The target is a bacterial phasin domain-containing protein.

Target sequence (residues unprefixed): MSGIDIDAIAGAMLAASKASLQQSWPKVKEYMSAEARKIALTFAQIETLKQQNKISETEAHVLFEMQKNASRAVLLAVKGMGMIAVEQAINAALGAVSEIVNGALGFALI

Starting antibody Fv (heavy chain H:, light chain L:, each numbered sequentially): VH: QVQLQESGPGLVKPSETLSVTCTVSGGSKSKNVIIWGWIRQPPGKGLEWIGSIFSSGNAYYNPSLKSRVTISVDTSKNQFSLKLSSVTAADTAVYYCARGPITVLSWGSGGYWHGFYHWGQGTLVTVSS VL: DIQMTQSPSTLSASVGDSVTITCRASQSIDDDLAWYQQKPGKAPKLLIYKASNLYSGVPSRFSGSGSGTEFTLTISSLQPDDFATYYCQQNDFLLYTFGQGTKLEIK

Co-folded model of the target and the binder:
């Protein structure tokens, strides 16, 4: 079996975003957990479609950006969360997994 | 089977930069996200974490050392490096590299796991004039 | 920074005894705690992860418990091979802290 490990990707994203959010983490942790899972599942979906020759690199970027934007909106809706903290947390999460995700896909999605 | 091997200078003069390299052999590429760590142990004393880095380059440092430490990874050479500047005798220690995966153990609770389960044998670096 | 305090610093016991080593965190770390064993001249070995989970190949006489700020490592029916120094380690927020260690000596 060769594929994206959703639990490993989500775990790394959670760890990195928690480190970025620090004092803000307790108020967002359940939301971040759900969003990390959604982002990891999106990577797995893109991988499946790529293996089936059903998605281009451009289309994969669109799917990823749609999920990233949706997750940003969810986190911004949490009381006391600001744009800078949310962007930093998302960037930390994506940075932690970029090499593994891009390597699994064979192109630079992140 | 994964093997970690530290390579260091043995002796460093005060005020200079200590440099240690960890080379991975025998391993295959993992589907897991791997966290690499540098840990040191002064002779006869306990373990001190220096810093960690994801293979993607995100680094985290012990706040007490942060101003003097740089950690880097070169995945093309299977190498993980430590530089510690402005050393003193207090930096004399055995330097270990270690690694382990990170994963979610339980969905819905925000639970994740990480631990260092592969360690090198360690290399002694002495800071002496 | 999260401080980790182990007790006792040194523990003497006989083969066949059961011993408990305690680790206290300066603030809650949920269950983000690991236990390591280190013998003289050797690298540490992982024993317990996530407070209570036995790492592969670790004898079942080792057990871990606790959450929040108080954690214990219990070694039932001590064997001569259990002579070592034991460290707890937290990894909350990817900022790792080791306890100062507990040296387990055989009487």
């Amino acid at each position: 079996m060769s594929g994206i490990d959703i639990d490993a990707i989500a775990g790394a994203m959670l760890a990195a975003s928690k480190a970025s959010l620090q004092q803000s983490w307790p108020k967002v942790k359940e939301y971040m957990s759900a969003e990390a899972r959604k982002i990891a599942l999106t990577f797995a979906q893109i991988e499946t479609l790529k293996q089936q020759n059903k998605i281009s690199e451009t289309e994969a970027h669109v799917l990823f950006e749609m999920q990233k934007n949706a997750s940003r909106a969810v986190l911004l809706a949490v009381k006391g969360m600001g744009m800078i903290a949310v962007e930093q947390a998302i960037n930390a999460a994506l940075g932690a997994v970029s090499e593994i995700v891009n390597g699994a896909l064979g192109f630079a999605l992140i | 089977q994964v093997q970690l091997q530290e390579s260091g200078p043995g002796l460093v003069k005060p005020s200079e930069t200590l440099s240690v390299t960890c080379t991975v052999s025998g391993g295959s590429k993992s589907k897991n996200v791997i966290i690499w760590g540098w840990i040191r142990q002064p002779p006869g004393k306990g373990l001190e974490w220096i810093g960690s880095i994801f293979s993607s380059g995100n680094a985290y440092y012990n706040p007490s050392l942060k101003s003097r430490v740089t950690i880097s990874v070169d995945t093309s050479k299977n190498q993980f490096s430590l530089k510690l500047s402005s050393v003193t005798a207090a930096d004399t220690a055995v330097y270990y590299c270690a690694r382990g995966p990170i994963t979610v153990l339980s969905w819905g609770s925000g639970g994740y796991w990480h631990g260092f389960y592969h360690w090198g044998q360690g290399t002694l670096v002495t800071v002496s004039s | 920074d999260i401080q980790m305090t182990q007790s006792p610093s040194t523990l003497s016991a006989s083969v066949g005894d059961s011993v408990t080593i305690t680790c206290r965190a300066s603030q809650s770390i949920d269950d983000d705690l690991a236990w390591y064993q280190q013998k003289p001249g050797k690298a540490p070995k992982l024993l317990i992860y996530k407070a209570s989970n036995l790492y592969s190949g670790v004898p079942s006489r080792f057990s871990g418990s606790g959450s929040g700020t108080e954690f214990t490592l219990t070694i039932s029916s001590l064997q001569p091979d259990d002579f070592a120094t034991y460290y707890c380690q937290q990894n909350d927020f990817l900022l790792y802290t080791f306890g100062q260690g507990t040296k387990l000596e055989i009487k």

All structures and outcomes here were computed, not measured.

Our calculations indicated that H:I102->V with H:T103->V, both in CDR-H3, strongly disfavored complex formation. H:I102 had packed against G11 and A12, while H:T103 had grazed D7, A8 and G11. The variant could not be placed reliably. Small target residues may need a longer side chain to reach them, but the lost hydroxyl could also have mattered.

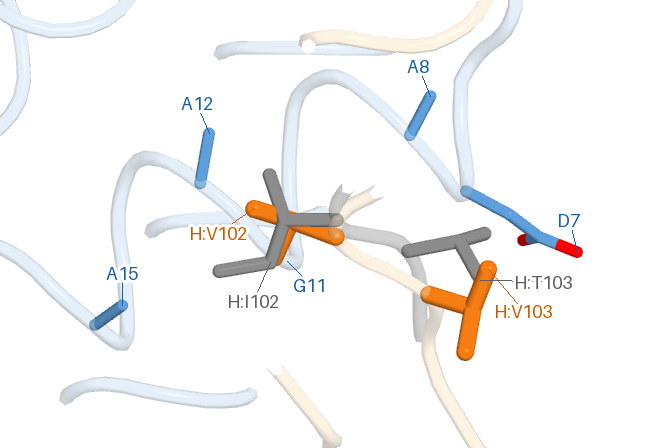
H:I102->V and H:T103->V near D7, G11 and A12, with old side chains gray, new ones orange and target residues blue. Throughout, dashed lines are the polar contacts of just the one model drawn; the text counts only contacts that most of the models share.

The next round combined H:V33->A, H:N58->I, H:W107->F and H:G108->D, which were predicted to hurt binding. H:A33 only brushed A12, and H:I58 lost the hydrogen bond to the A92 backbone. H:F107 kept A10 and R37 but gave up I6 and D7, including a hydrogen bond that phenylalanine's ring cannot donate. H:D108 found no steady partner. Any of these could have contributed.

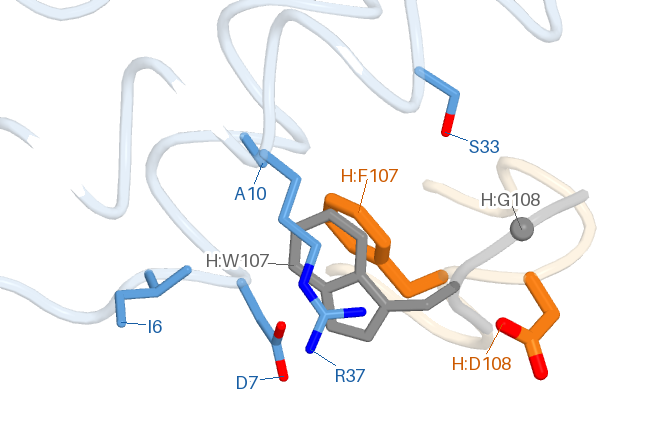
H:W107->F and H:G108->D near I6, D7, A10, S33 and R37.

In a phrase, the prediction for H:Y112->W with L:L94->I was much worse. H:Y112 had rested on L14, A15 and K18, and L:L94 on A15 and A19. No trustworthy pose emerged. Both replacements preserved hydrophobic character, so shape may have been the problem.

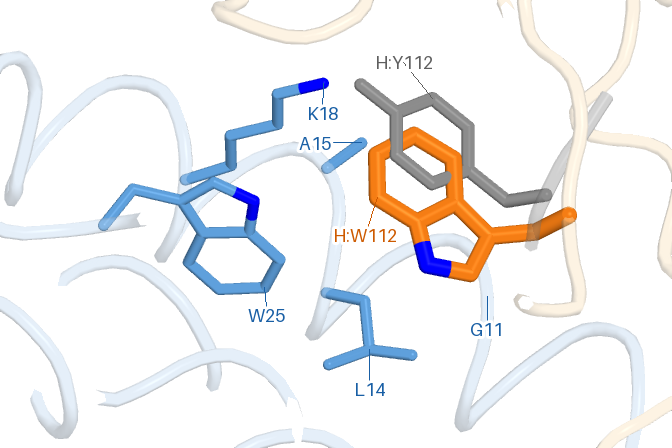
H:Y112->W near L14, A15 and K18.

L:L94->K alone yielded a far looser predicted binder, again without a dependable pose. The leucine, in CDR-L3, had covered A15 and A19. Alanine methyl groups offer nothing to compensate a charge, which plausibly made lysine a poor fit.

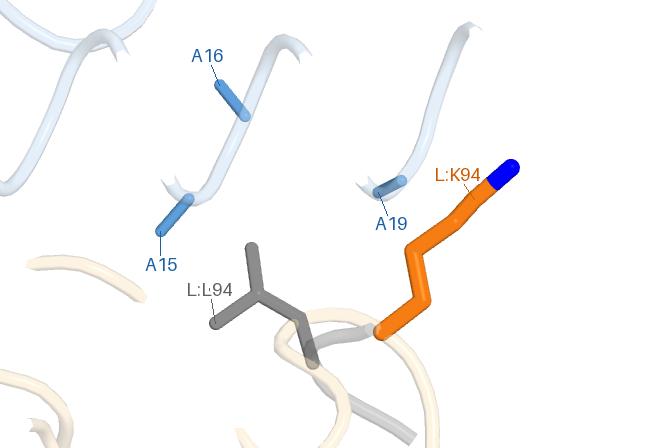
L:L94->K near A15, A16 and A19.

Together, H:S56->Y, H:V104->N, H:G108->D and L:F93->Q came out far behind the running best in the calculations. H:S56 had hydrogen-bonded to the G95 backbone, H:V104 had packed on D7 and A10, H:G108 had skimmed S33, and L:F93 had lain against K18, Q22 and W25. With no reliable pose, crowding at H:56 could not be separated from lost nonpolar packing.

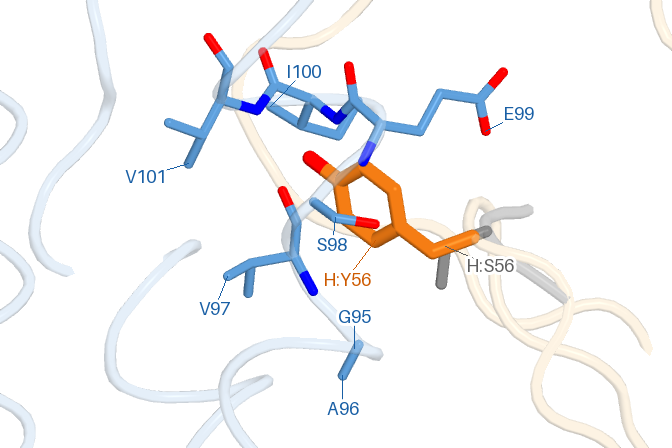
H:S56->Y laid onto the earlier design's pose, near G95, A96 and E99.

The calculations indicated that H:N58->Q in CDR-H2 favored complex formation. Glutamine retained the hydrogen bond to the A92 backbone and the G95 contact, and added packing on A92. Its extra methylene probably supplied surface while preserving the amide that isoleucine had lacked. Elsewhere, H:K31 gained G3, L:F93 exchanged W25 for A19, and H:Y112 lost its packing on K18. This variant became the running best.

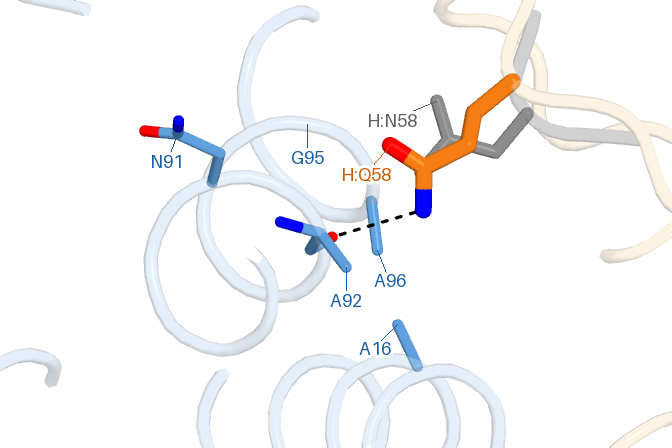
H:N58->Q near A92 and G95.

Next came H:N32->G with L:D92->Y, predicted to help binding. H:32 only grazed A8 and I100 either way, but neighboring H:V33 gained packing on A8 and I9, while H:K31 lost a hydrogen bond to the S2 backbone. L:92 traded its salt bridge with K18 for packing, a reminder that lysine's hydrocarbon stem can support an aromatic ring. Neither replacement was isolated, and both were carried forward.

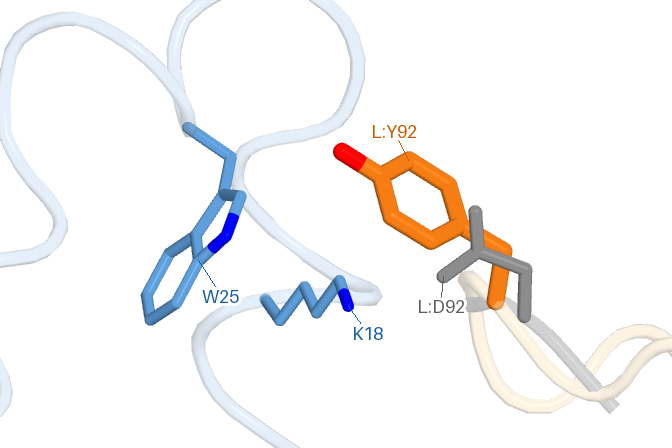
L:D92->Y near K18 and W25.

In a word, the prediction for H:V104->L was neutral. Leucine kept the packing on D7 and reached G11, but the extra contact brought no clear benefit. The running best kept valine.

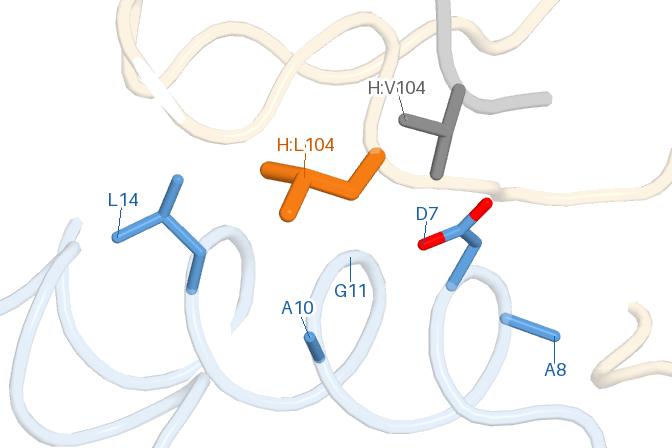
H:V104->L near D7 and G11.

H:S55->D in CDR-H2 yielded a looser predicted binder. Serine had hydrogen-bonded to E99, whereas aspartate hardly touched it. Exchanging a donor for a negative charge beside glutamate likely explained the loss, which the restored bond from H:K31 to the S2 backbone did not offset.

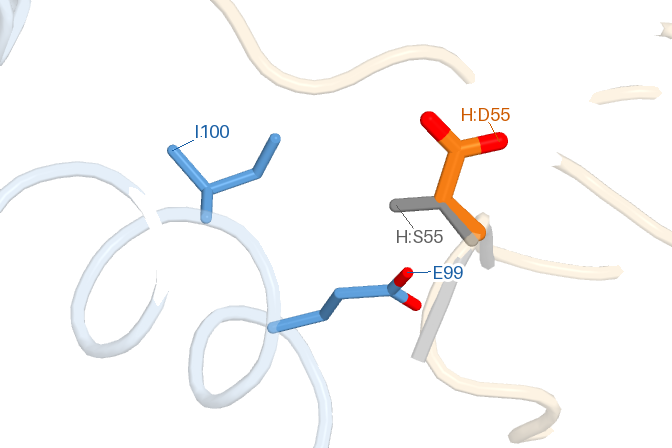
H:S55->D near E99 and I100.

H:G32->P with H:G108->K was computed to fall behind the running best. Proline brushed A8 and I100 as glycine had, and lysine lost the faint contact with S33. These contacts explained little, although replacing glycines could have restricted the loops' conformations.

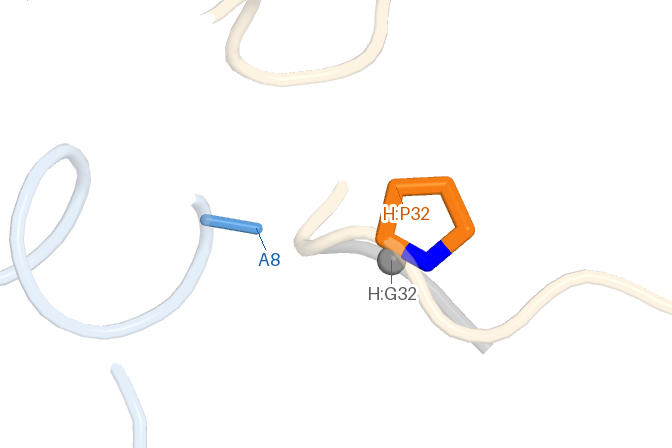
H:G32->P near A8.

Our calculations indicated that H:Y60->F with L:D32->K strongly disfavored the complex, leaving no credible pose. H:Y60 had only skimmed A16 and A19, but L:D32 in CDR-L1 had formed a salt bridge with K18. Charge reversal there was the likelier cause, though it was not tested alone.

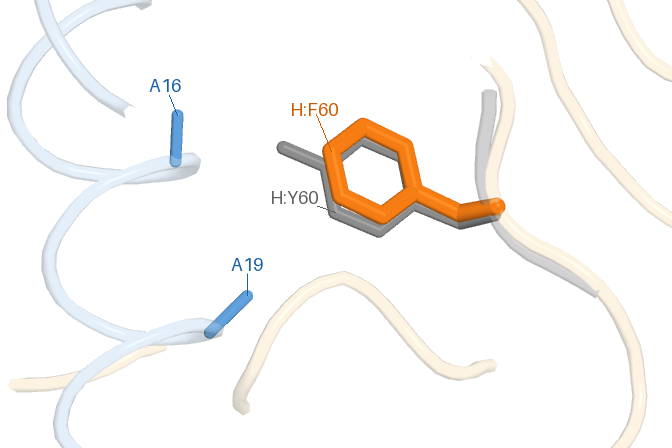
H:Y60->F laid onto the earlier design's pose, near A16 and A19.

Then came H:S55->V, H:Y60->F, L:F93->H and L:L94->E, predicted to hurt binding badly. No reliable pose was found. The set removed the hydroxyl that bonded to E99 and another on the peripheral H:Y60. It also made the ring against K18, A19 and Q22 more polar and put a charge where leucine had covered A15 and A19, echoing the earlier lysine.

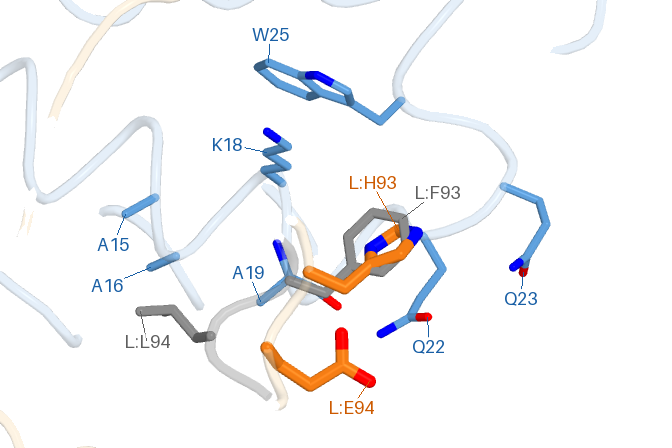
L:F93->H and L:L94->E laid onto the earlier design's pose, near A15, K18, A19 and Q22.

The one-word prediction for H:V104->K with H:W107->R was worse. H:K104 still packed on D7 but sat close to the like-charged R37. H:R107 made no lasting contact, forfeiting tryptophan's hydrogen bond to D7 and its packing on D7, A10 and R37. H:Y112 also shifted from A15 to A10. Repulsion and lost aromatic surface probably both mattered.

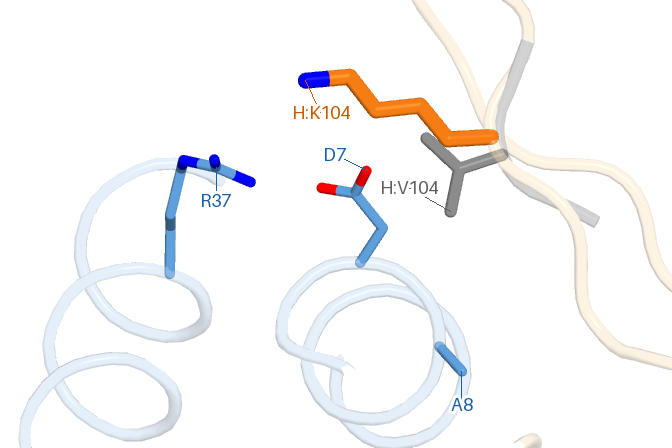
H:V104->K near D7 and R37.

L:Y92->E with L:F93->L yielded a far looser predicted binder. Glutamate formed a salt bridge with K18, leucine touched the same K18, A19 and Q22 as phenylalanine had, and H:V33 lost A8. The contacts hardly accounted for so large a drop, though two aromatic rings beside K18 had gone.

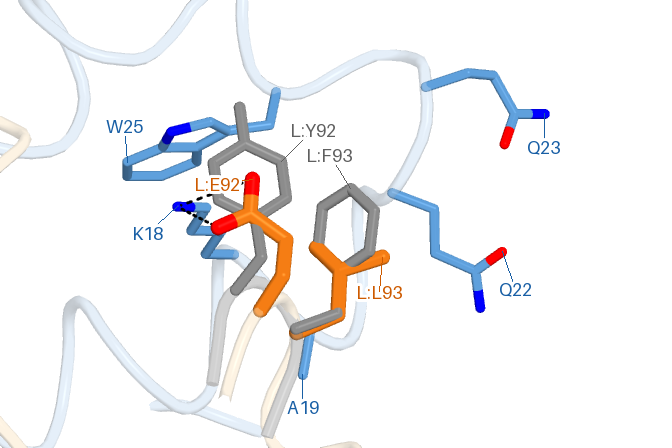
L:Y92->E and L:F93->L near K18, A19 and Q22.

H:K31->R, H:V104->L, H:G110->H and H:G111->S together were computed to come out ahead of the running best. H:R31 turned a glancing contact into a hydrogen bond with the G3 backbone. H:L104 added G11, R37 and a backbone-to-backbone bond with D7. Where neither glycine had held a contact, H:H110 packed on and hydrogen-bonded to E30, and H:S111 brushed L14.

Nearby, H:I102 gained A15, H:T103 bonded to the D7 backbone, and H:W107 gained L41 while losing A10 and its bond to D7. Since leucine alone had been neutral, the gain presumably required at least one of its companions. All four were carried forward.

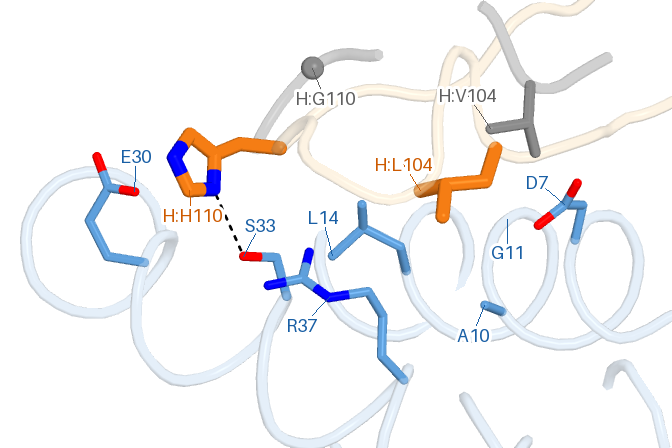
H:V104->L and H:G110->H near D7, G11, E30 and R37.

The calculations indicated that H:S55->V, H:I102->L, H:Y112->K and L:Y92->E strongly disfavored complex formation. Valine touched E99 without hydrogen bonding, and H:L102 kept A12 and A15. H:K112 abandoned tyrosine's packing on G11, L14, A15 and K18, while L:E92 replaced packing and a backbone hydrogen bond to K18 with a salt bridge. H:T103 and H:L104 lost their bonds to D7, and H:V33 lost A8. The missing H:112 ring was a plausible contributor among several.

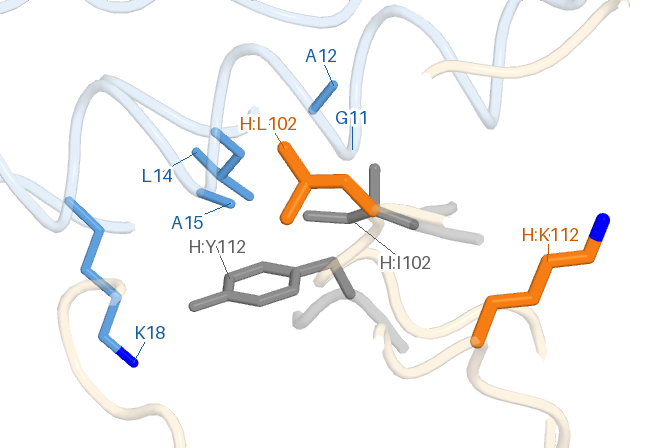
H:I102->L and H:Y112->K near G11, A12, L14, A15 and K18.

The overall best carried H:K31->R, H:N32->G, H:N58->Q, H:V104->L, H:G110->H, H:G111->S and L:D92->Y. It was predicted to bind far better than the start, with a confidently modelled interface.

Its sequence: VH: QVQLQESGPGLVKPSETLSVTCTVSGGSKSRGVIIWGWIRQPPGKGLEWIGSIFSSGQAYYNPSLKSRVTISVDTSKNQFSLKLSSVTAADTAVYYCARGPITLLSWGSHSYWHGFYHWGQGTLVTVSS VL: DIQMTQSPSTLSASVGDSVTITCRASQSIDDDLAWYQQKPGKAPKLLIYKASNLYSGVPSRFSGSGSGTEFTLTISSLQPDDFATYYCQQNYFLLYTFGQGTKLEIK

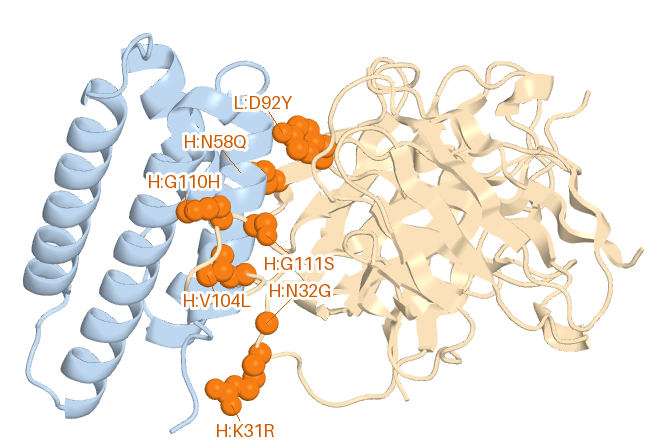
The whole final complex, with the target pale blue, the binder pale orange and side chains that differ from the start as orange spheres.

Overall, the predictions favored nonpolar cover for the target's alanine-rich helix from A8 to A19, supplied by H:V33, H:I102, H:L104, H:Y112 and L:L94, with H:W107 against I6, R37 and L41. Around K18, they favored one acid, L:D32, alongside the aromatic L:Y92 and L:F93. Polar anchors completed the interface: H:S55 to E99, H:H110 to E30, and H:R31, H:S56, H:Q58 and H:T103 to the target's backbone.

The clearest things to avoid, each tested alone, were lysine at L:94 and aspartate at H:55. Combined replacements also argued, less directly, against positive charge near K18 or R37, charged residues at H:108, and exchanging the interface's aromatic rings, even for a salt bridge.